Designing a minibinder for a thioredoxin domain-containing protein

The target is a thioredoxin domain-containing protein from Actinomycetota.

Target sequence: MRVDSGERANLAFVATDPSTHLTVATMDGAEQTLSQWLTTFNLLVVVIDPYTHESGWIIPTTDRIFAHYEEADVRCAFLVTGNGDGARQYLGKYADRWLVLTDENRELVGSLSLDRLPALIHIGQDGSLVGSAEGWDPPQWRQVLEGVEEAMAWRSRPLLPTSEDPGAFEGTPALT

Starting binder sequence: MTAEEKIALLDEYAEKFRSRLVLDGEDPEEVYERVKSADLELRIIILNNVVWKLIDDRELSRDQDRIREELNR

Predicted starting complex, target first:
Amino acid sequence: MRVDSGERANLAFVATDPSTHLTVATMDGAEQTLSQWLTTFNLLVVVIDPYTHESGWIIPTTDRIFAHYEEADVRCAFLVTGNGDGARQYLGKYADRWLVLTDENRELVGSLSLDRLPALIHIGQDGSLVGSAEGWDPPQWRQVLEGVEEAMAWRSRPLLPTSEDPGAFEGTPALT
Amino acid sequence: MTAEEKIALLDEYAEKFRSRLVLDGEDPEEVYERVKSADLELRIIILNNVVWKLIDDRELSRDQDRIREELNR
């Protein structure tokens, strides 16, 4: 990584394929490797930093996105960079609706080479990173979701953004 | 700051906004008690959780940003 004069605006960060051997636990502690989570479906994951308030701004939007794909052949999940108790607290009622995975030590986040959270991540069953968007940027999120739709031959796209969604924001550092 | 000092700072913040500790229809007093019984990490999470649900409360959000800076010194 090249950092010029402490400025980050000109850095090029490119998310990469994750290490599929990493263990990824549910909020309740059930452990599987990432490759095991990918056995049946691609993953569509929204990564949340529970130690910030900014990640929370996109949770209702994420709920709408996951609901749109609820009957599709894609596994939708939150990935929370805290422990299970923290994930349950941060997501509240949404933790009862959706699969919640934890990455307490940020090993998966680091393996993906993410720079900013929240992030929208689409991982193929072969472990490849199909698409990613860091922070909340509606055009980039739509682009990731187009990839999900193409992979599933799904012909319907959620309305994004809506007037109830927040304005775009860069998010917070993924590795702090 | 020590963990105890961080807890005291977070307790002062929770007391200042006690009536506005609203989470998913929960009674603010129940949220306040949860903060007071939680360890440092969970206190941070609860209070950030409150801020994101009160996106239009500029005073609360600004205080959270200030506290984040203090906790990270």

All structures and binding outcomes here are computed predictions, and none has been measured.

1. Problem: The first mutant combines R34V and L42K. Binder Arg34, in helix 2, grazes target Gln89, while Leu42, in helix 3, rests against that same glutamine. How does it compare with the starting design? Solution: Predicted binding is much weaker, and the start remains the running best. No reliable bound structure emerges, and the effects of the two replacements cannot be separated.

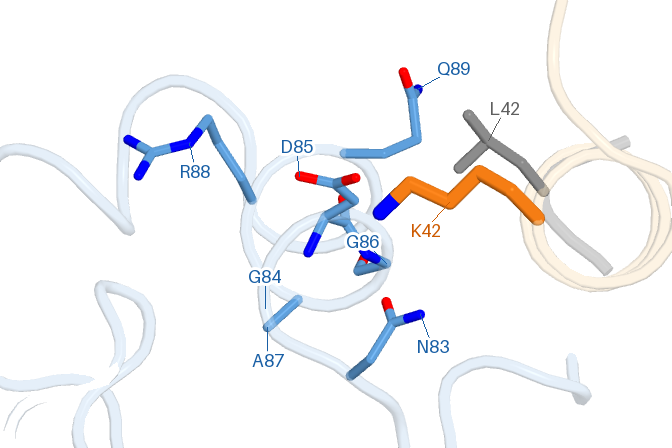
L42K is overlaid on the earlier pose near target Gly86 and Gln89, with the old side chain gray, the new one orange and target residues blue. Only one of the repeated predictions is pictured each time, with dashes for its possible hydrogen bonds; the text counts only contacts that most of the models share.

2. Problem: Binder Asn48, in helix 3, hydrogen-bonds to the backbone of target Tyr51 and His53 and lies against Thr52 and His53. What does N48Q do? Solution: It is expected to hurt badly. The mutant cannot be placed on the target with confidence. Glutamine keeps the amide but adds a methylene, which probably pushes the amide out of register with the target backbone.

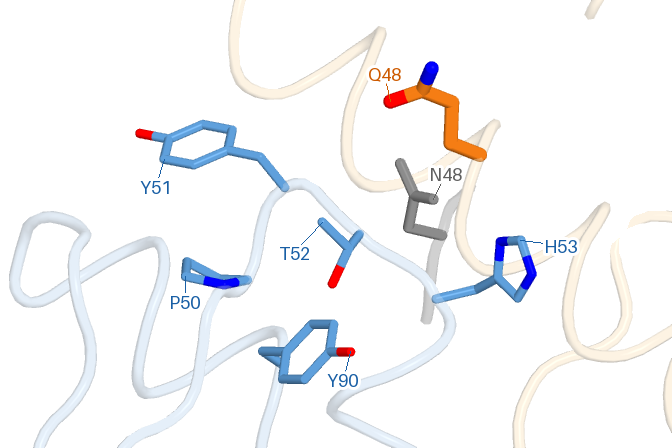
N48Q is overlaid on the earlier pose beside target Tyr51, Thr52 and His53.

3. Problem: Binder Trp52, in helix 3, covers target His53, Gly56, Ile59, Pro60 and Tyr90. How does W52P fare? Solution: Predicted binding is weaker, and the bound arrangement is uncertain. Proline gives up the broad indole surface and lacks the backbone NH that a helix uses, so both lost packing and a distorted helix are plausible causes.

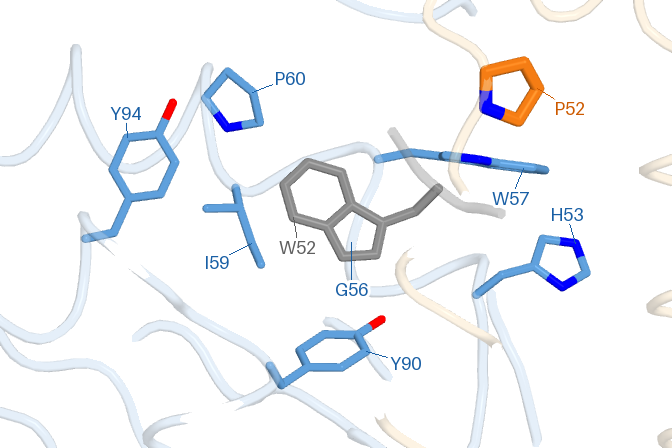
W52P is overlaid on the earlier pose among target His53, Gly56, Ile59, Pro60 and Tyr90.

4. Problem: Binder Arg68, in helix 4, forms a hydrogen bond with target His53 and a salt bridge with target Glu54. What follows from R68D? Solution: This replacement is expected to hurt. There is no dependable complex to inspect, but a short, negative aspartate cannot preserve the salt bridge and may repel Glu54.

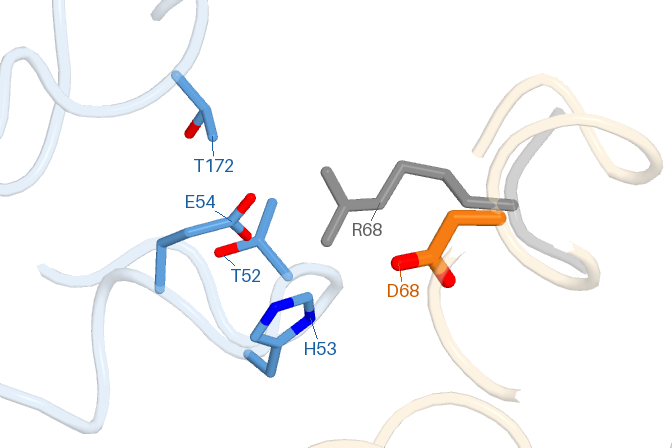
R68D is shown with target Thr52, His53, Glu54 and Thr172.

5. Problem: Binder Asn49, in helix 3, hydrogen-bonds to target Gln89 and to the backbone of target Tyr90, a residue it also leans on. What is the effect of N49S? Solution: Predicted binding is stronger, and this mutant becomes the running best. Ser49 bonds to the backbone of Gln89, while binder Ile45 loses touch with that residue. Binder Trp52 gains a hydrogen bond to the Tyr90 backbone and contact with target Tyr94. The smaller serine may let the neighboring interface settle more closely.

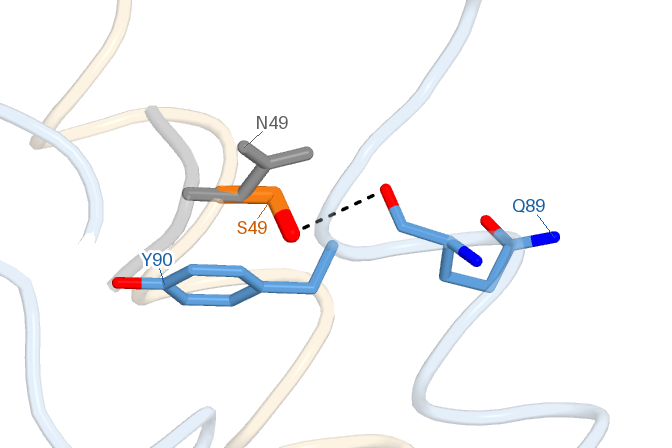
N49S is shown with target Gln89 and Tyr90.

6. Problem: S61A and D65S both lie in binder helix 4, where Ser61 brushes target His53 and Asp65 sits near the like charge of target Glu54. What does the pair do? Solution: It is expected to help, and both replacements join the running best. Ala61 and Ser65 only skim His53, and binder Arg68 gains contact with target Thr52. Relief of charge repulsion is a likely reason, as is alanine's preference for helices, but neither replacement is tested alone.

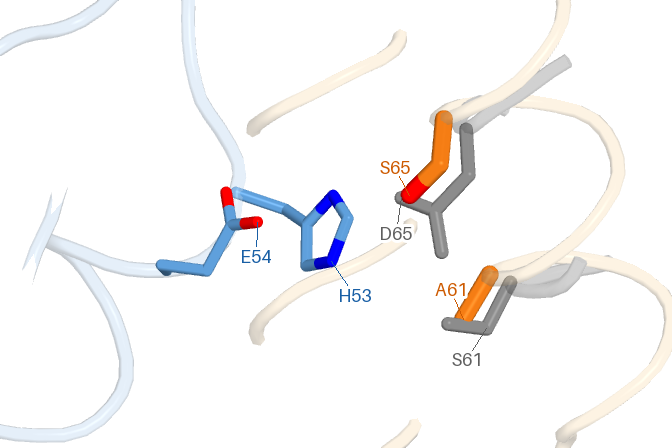
D65S and S61A are shown with target His53 and Glu54.

7. Problem: Binder Arg68 now lies against target Thr52 and still pairs with target Glu54. How does R68Y compare? Solution: Predicted binding is far weaker. Tyr68 makes no lasting contact with the target, although binder Asn48 gains a hydrogen bond to the backbone of target Pro50 and contact with target Tyr90. As with aspartate, losing arginine's salt bridge is the likely cost.

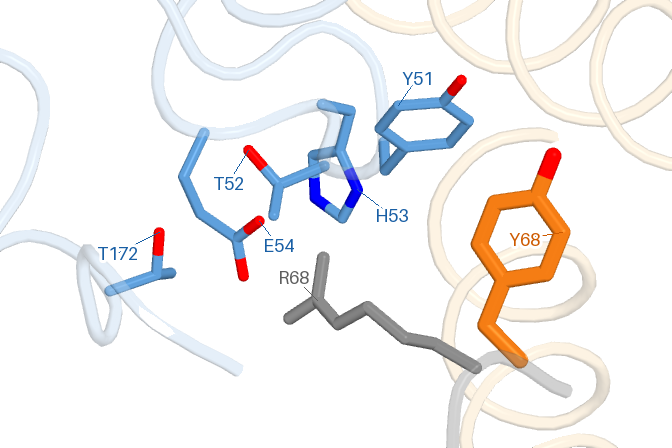
R68Y is shown with target Thr52, His53 and Glu54.

8. Problem: Binder Val22 sits in a loop and has no consistent contact with the target. What comes of V22I? Solution: Predicted binding is essentially unchanged, so the running best keeps valine. Ile22 also stays clear of the target, and the extra carbon seems to matter little there.

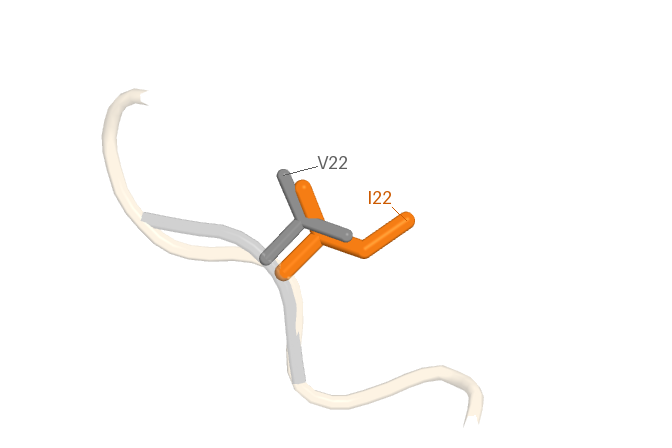
V22I is shown with no target residue near enough to draw.

9. Problem: Binder Ser49 hydrogen-bonds to the backbone of target Gln89. What happens when S49N restores the original residue? Solution: The reversal is expected to hurt greatly. Asn49 keeps that bond and touches target Tyr90, but binder Trp52 loses its bond to the Tyr90 backbone and its contact with target Tyr94. This mirrors mutant 5 and suggests that small size matters more at position 49 than the bond to Gln89.

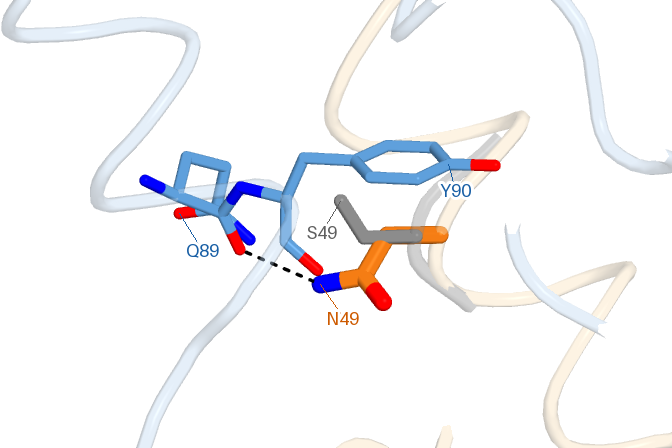
S49N is shown with target Gln89 and Tyr90.

10. Problem: Binder Leu42 rests on target Gln89, and binder Arg68 engages target Thr52 and Glu54. What do L42F and R68K do together? Solution: Predicted binding is weaker. Phe42 spreads over target Asp85, Gly86 and Gln89, but binder Arg34 loses the hydrogen bond it makes to Gln89 in the running best. Lys68 finds no stable partner, which suggests that positive charge without arginine's reach is not enough to hold Glu54. Either replacement could be responsible for the outcome.

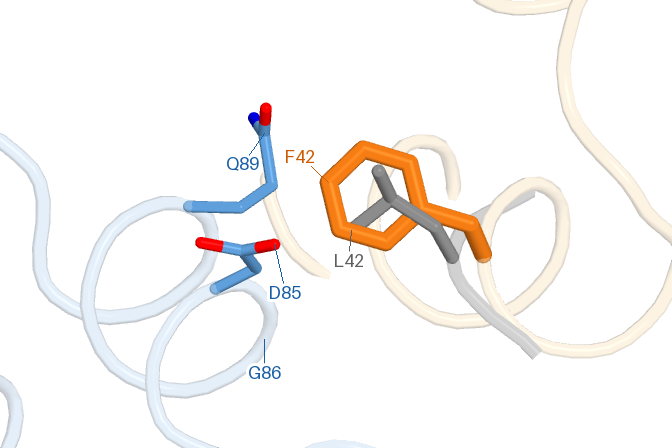
L42F is shown with target Asp85, Gly86 and Gln89.

11. Problem: Binder Asn48 still bonds to the backbone of target Tyr51 and His53 and sits against Thr52 and His53. How does N48Y fare? Solution: Predicted binding is much weaker, with no trustworthy placement of the binder. A bulky ring probably cannot fit where the short amide meets the backbone. Together with N48Q, this points to a strict requirement for size and bonding geometry.

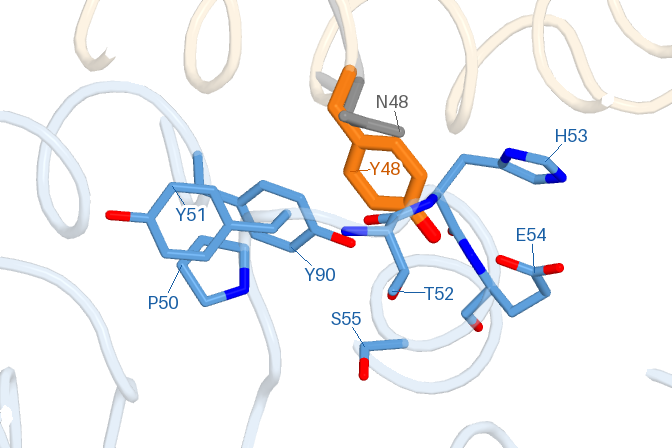
N48Y is overlaid on the earlier pose near target Pro50, Tyr51, Thr52 and His53.

12. Problem: Binder Leu23, in a loop, makes only glancing contact with target Gln89. What does L23A do? Solution: It is expected to hurt severely. Ala23 has no regular contact with the target. Binder Ser49 trades its bond to the Gln89 backbone for contact with target Tyr90, and binder Arg68 leaves target Thr52. Leucine may support the binder's own structure, so that trimming it shifts the interface indirectly.

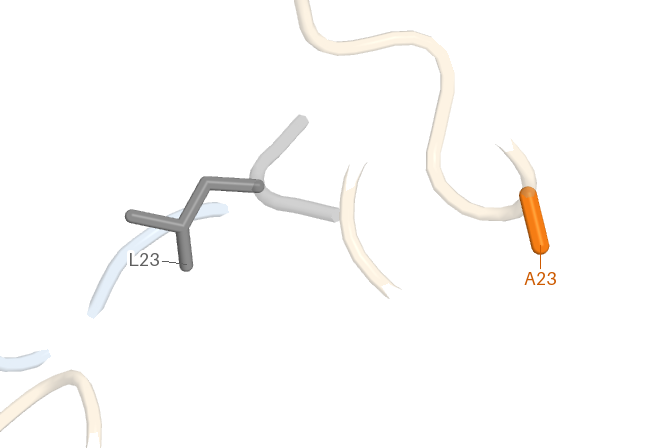
L23A is shown with the old binder overlaid on the new pose and no target residue near enough to draw.

13. Problem: Binder Ile67, in helix 4, has no consistent contact with the target. What comes of I67V? Solution: Predicted binding is stronger, and Val67 is carried into the running best. Valine does not engage the target either, so the contacts do not explain the gain.

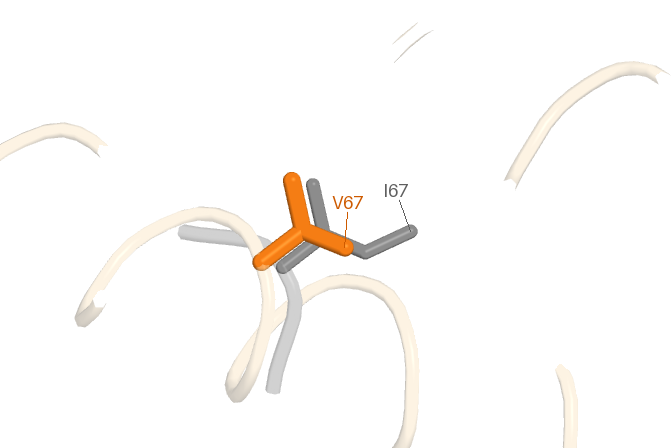
I67V is shown with no target residue near enough to draw.

14. Problem: Binder Ser49 retains its hydrogen bond to the backbone of target Gln89. How does S49M compare? Solution: Predicted binding is far weaker. Met49 lies against target Tyr90 instead. Binder Asp24 gains a salt bridge to target Lys93, and binder Asn48 and Gln64 gain packing with target Tyr51 and Trp57, respectively. Meanwhile, binder Ile44, Ile45 and Arg68 lose their respective contacts with target Tyr51, Gln89 and Thr52. Like asparagine, methionine seems too large to sit here without disturbing other contacts.

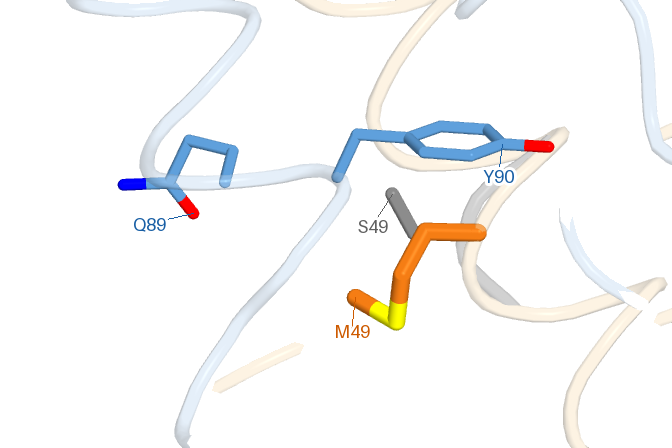
S49M is shown with target Gln89 and Tyr90.

15. Problem: Binder Arg34 reaches from helix 2 to hydrogen-bond with target Gln89. What is the effect of R34Q? Solution: The replacement is expected to hurt a great deal. Gln34 only grazes Gln89. Glutamine can also donate hydrogen bonds, but it is probably too short to make this one.

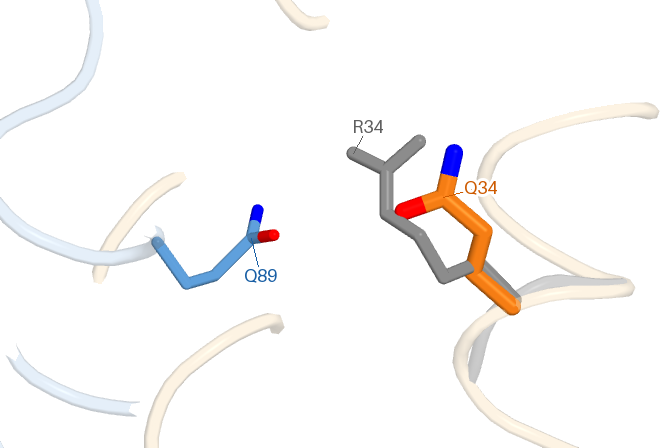
R34Q is shown with target Gln89.

16. Problem: In binder helix 3, Glu41 both hydrogen-bonds to and rests on target Tyr51, while Val51 touches target His53. What do E41R and V51L do together? Solution: Predicted binding comes out weaker. Arg41 stays against Tyr51 and gains a salt bridge to target Glu104, but the hydrogen bond is gone. Leu51 still touches His53, and binder Arg68 loses contact with target Thr52. The losses may outweigh the new salt bridge, though neither replacement can be singled out.

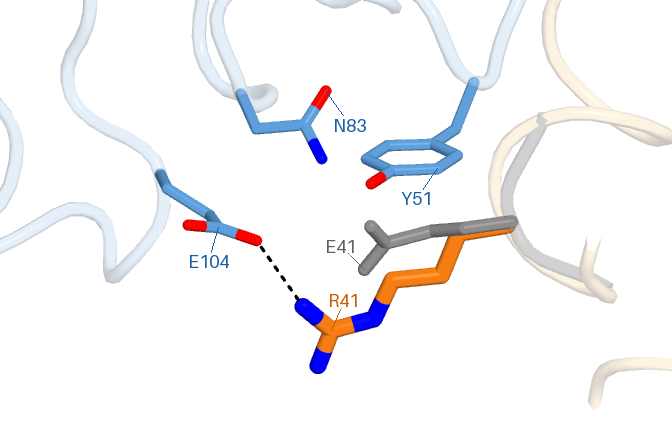
E41R is shown with target Tyr51, Asn83 and Glu104.

17. Problem: Binder Gln64, in helix 4, hydrogen-bonds to target His53. How does Q64M fare? Solution: Predicted binding is much stronger, making this mutant the running best. Met64 lies against His53, and binder Ala61 now does too, while binder Ser49 loses its bond to the backbone of target Gln89. The histidine ring seems better served here by flexible, nonpolar packing than by a polar partner.

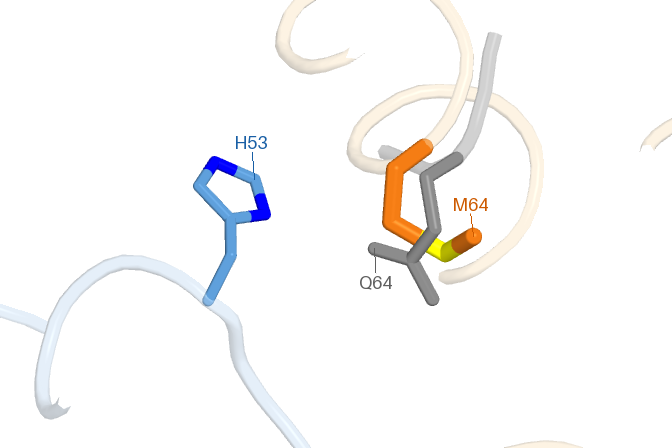
Q64M is shown with target His53.

The best design overall is mutant 17, which carries N49S, S61A, Q64M, D65S and I67V. Its interface is modelled with confidence, and its predicted binding is much stronger than that of the start.

Final binder sequence: MTAEEKIALLDEYAEKFRSRLVLDGEDPEEVYERVKSADLELRIIILNSVVWKLIDDRELARDMSRVREELNR

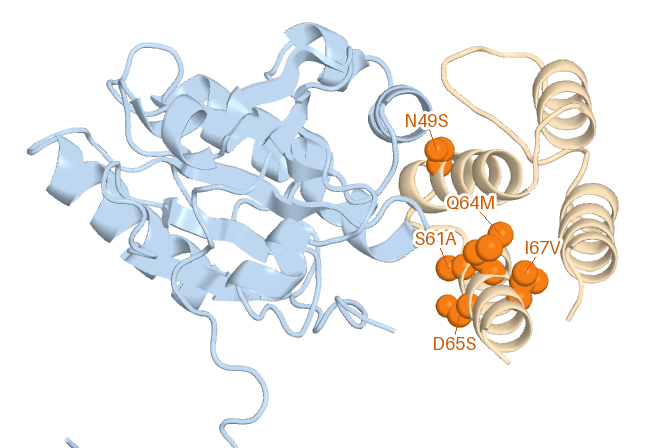
The whole final complex is shown with the target pale blue, the binder pale orange and the side chains that differ from the start as orange spheres.

The predictions favor a binder whose helix 3 carries the interface, spanning the target segment from Pro50 to Pro60 and the target helix bearing Gln89 and Tyr90. Binder position 48 calls for asparagine, whose short amide bonds to the target backbone. Position 52 suits tryptophan, which covers a broad patch and bonds to the Tyr90 backbone, and position 49 does best with a small serine. Around these, binder Leu42, Ile44, Ile45, Ile46, Val51 and Ile55 supply nonpolar packing, and binder Glu41 bonds to target Tyr51, although none of these is tested alone.

On either side, the predictions favor long arginines, with binder Arg34 reaching target Gln89 and binder Arg68 pairing with target Glu54. They also favor nonpolar methionine at binder position 64 against target His53, and Ala61 with a neutral Ser65 as a pair. Binder Leu23 and Val67 are preferred despite little or no target contact. The replacements expected to hurt, and so to avoid, are larger side chains at 48 or 49, proline at 52, trimming Leu23, and giving up either arginine.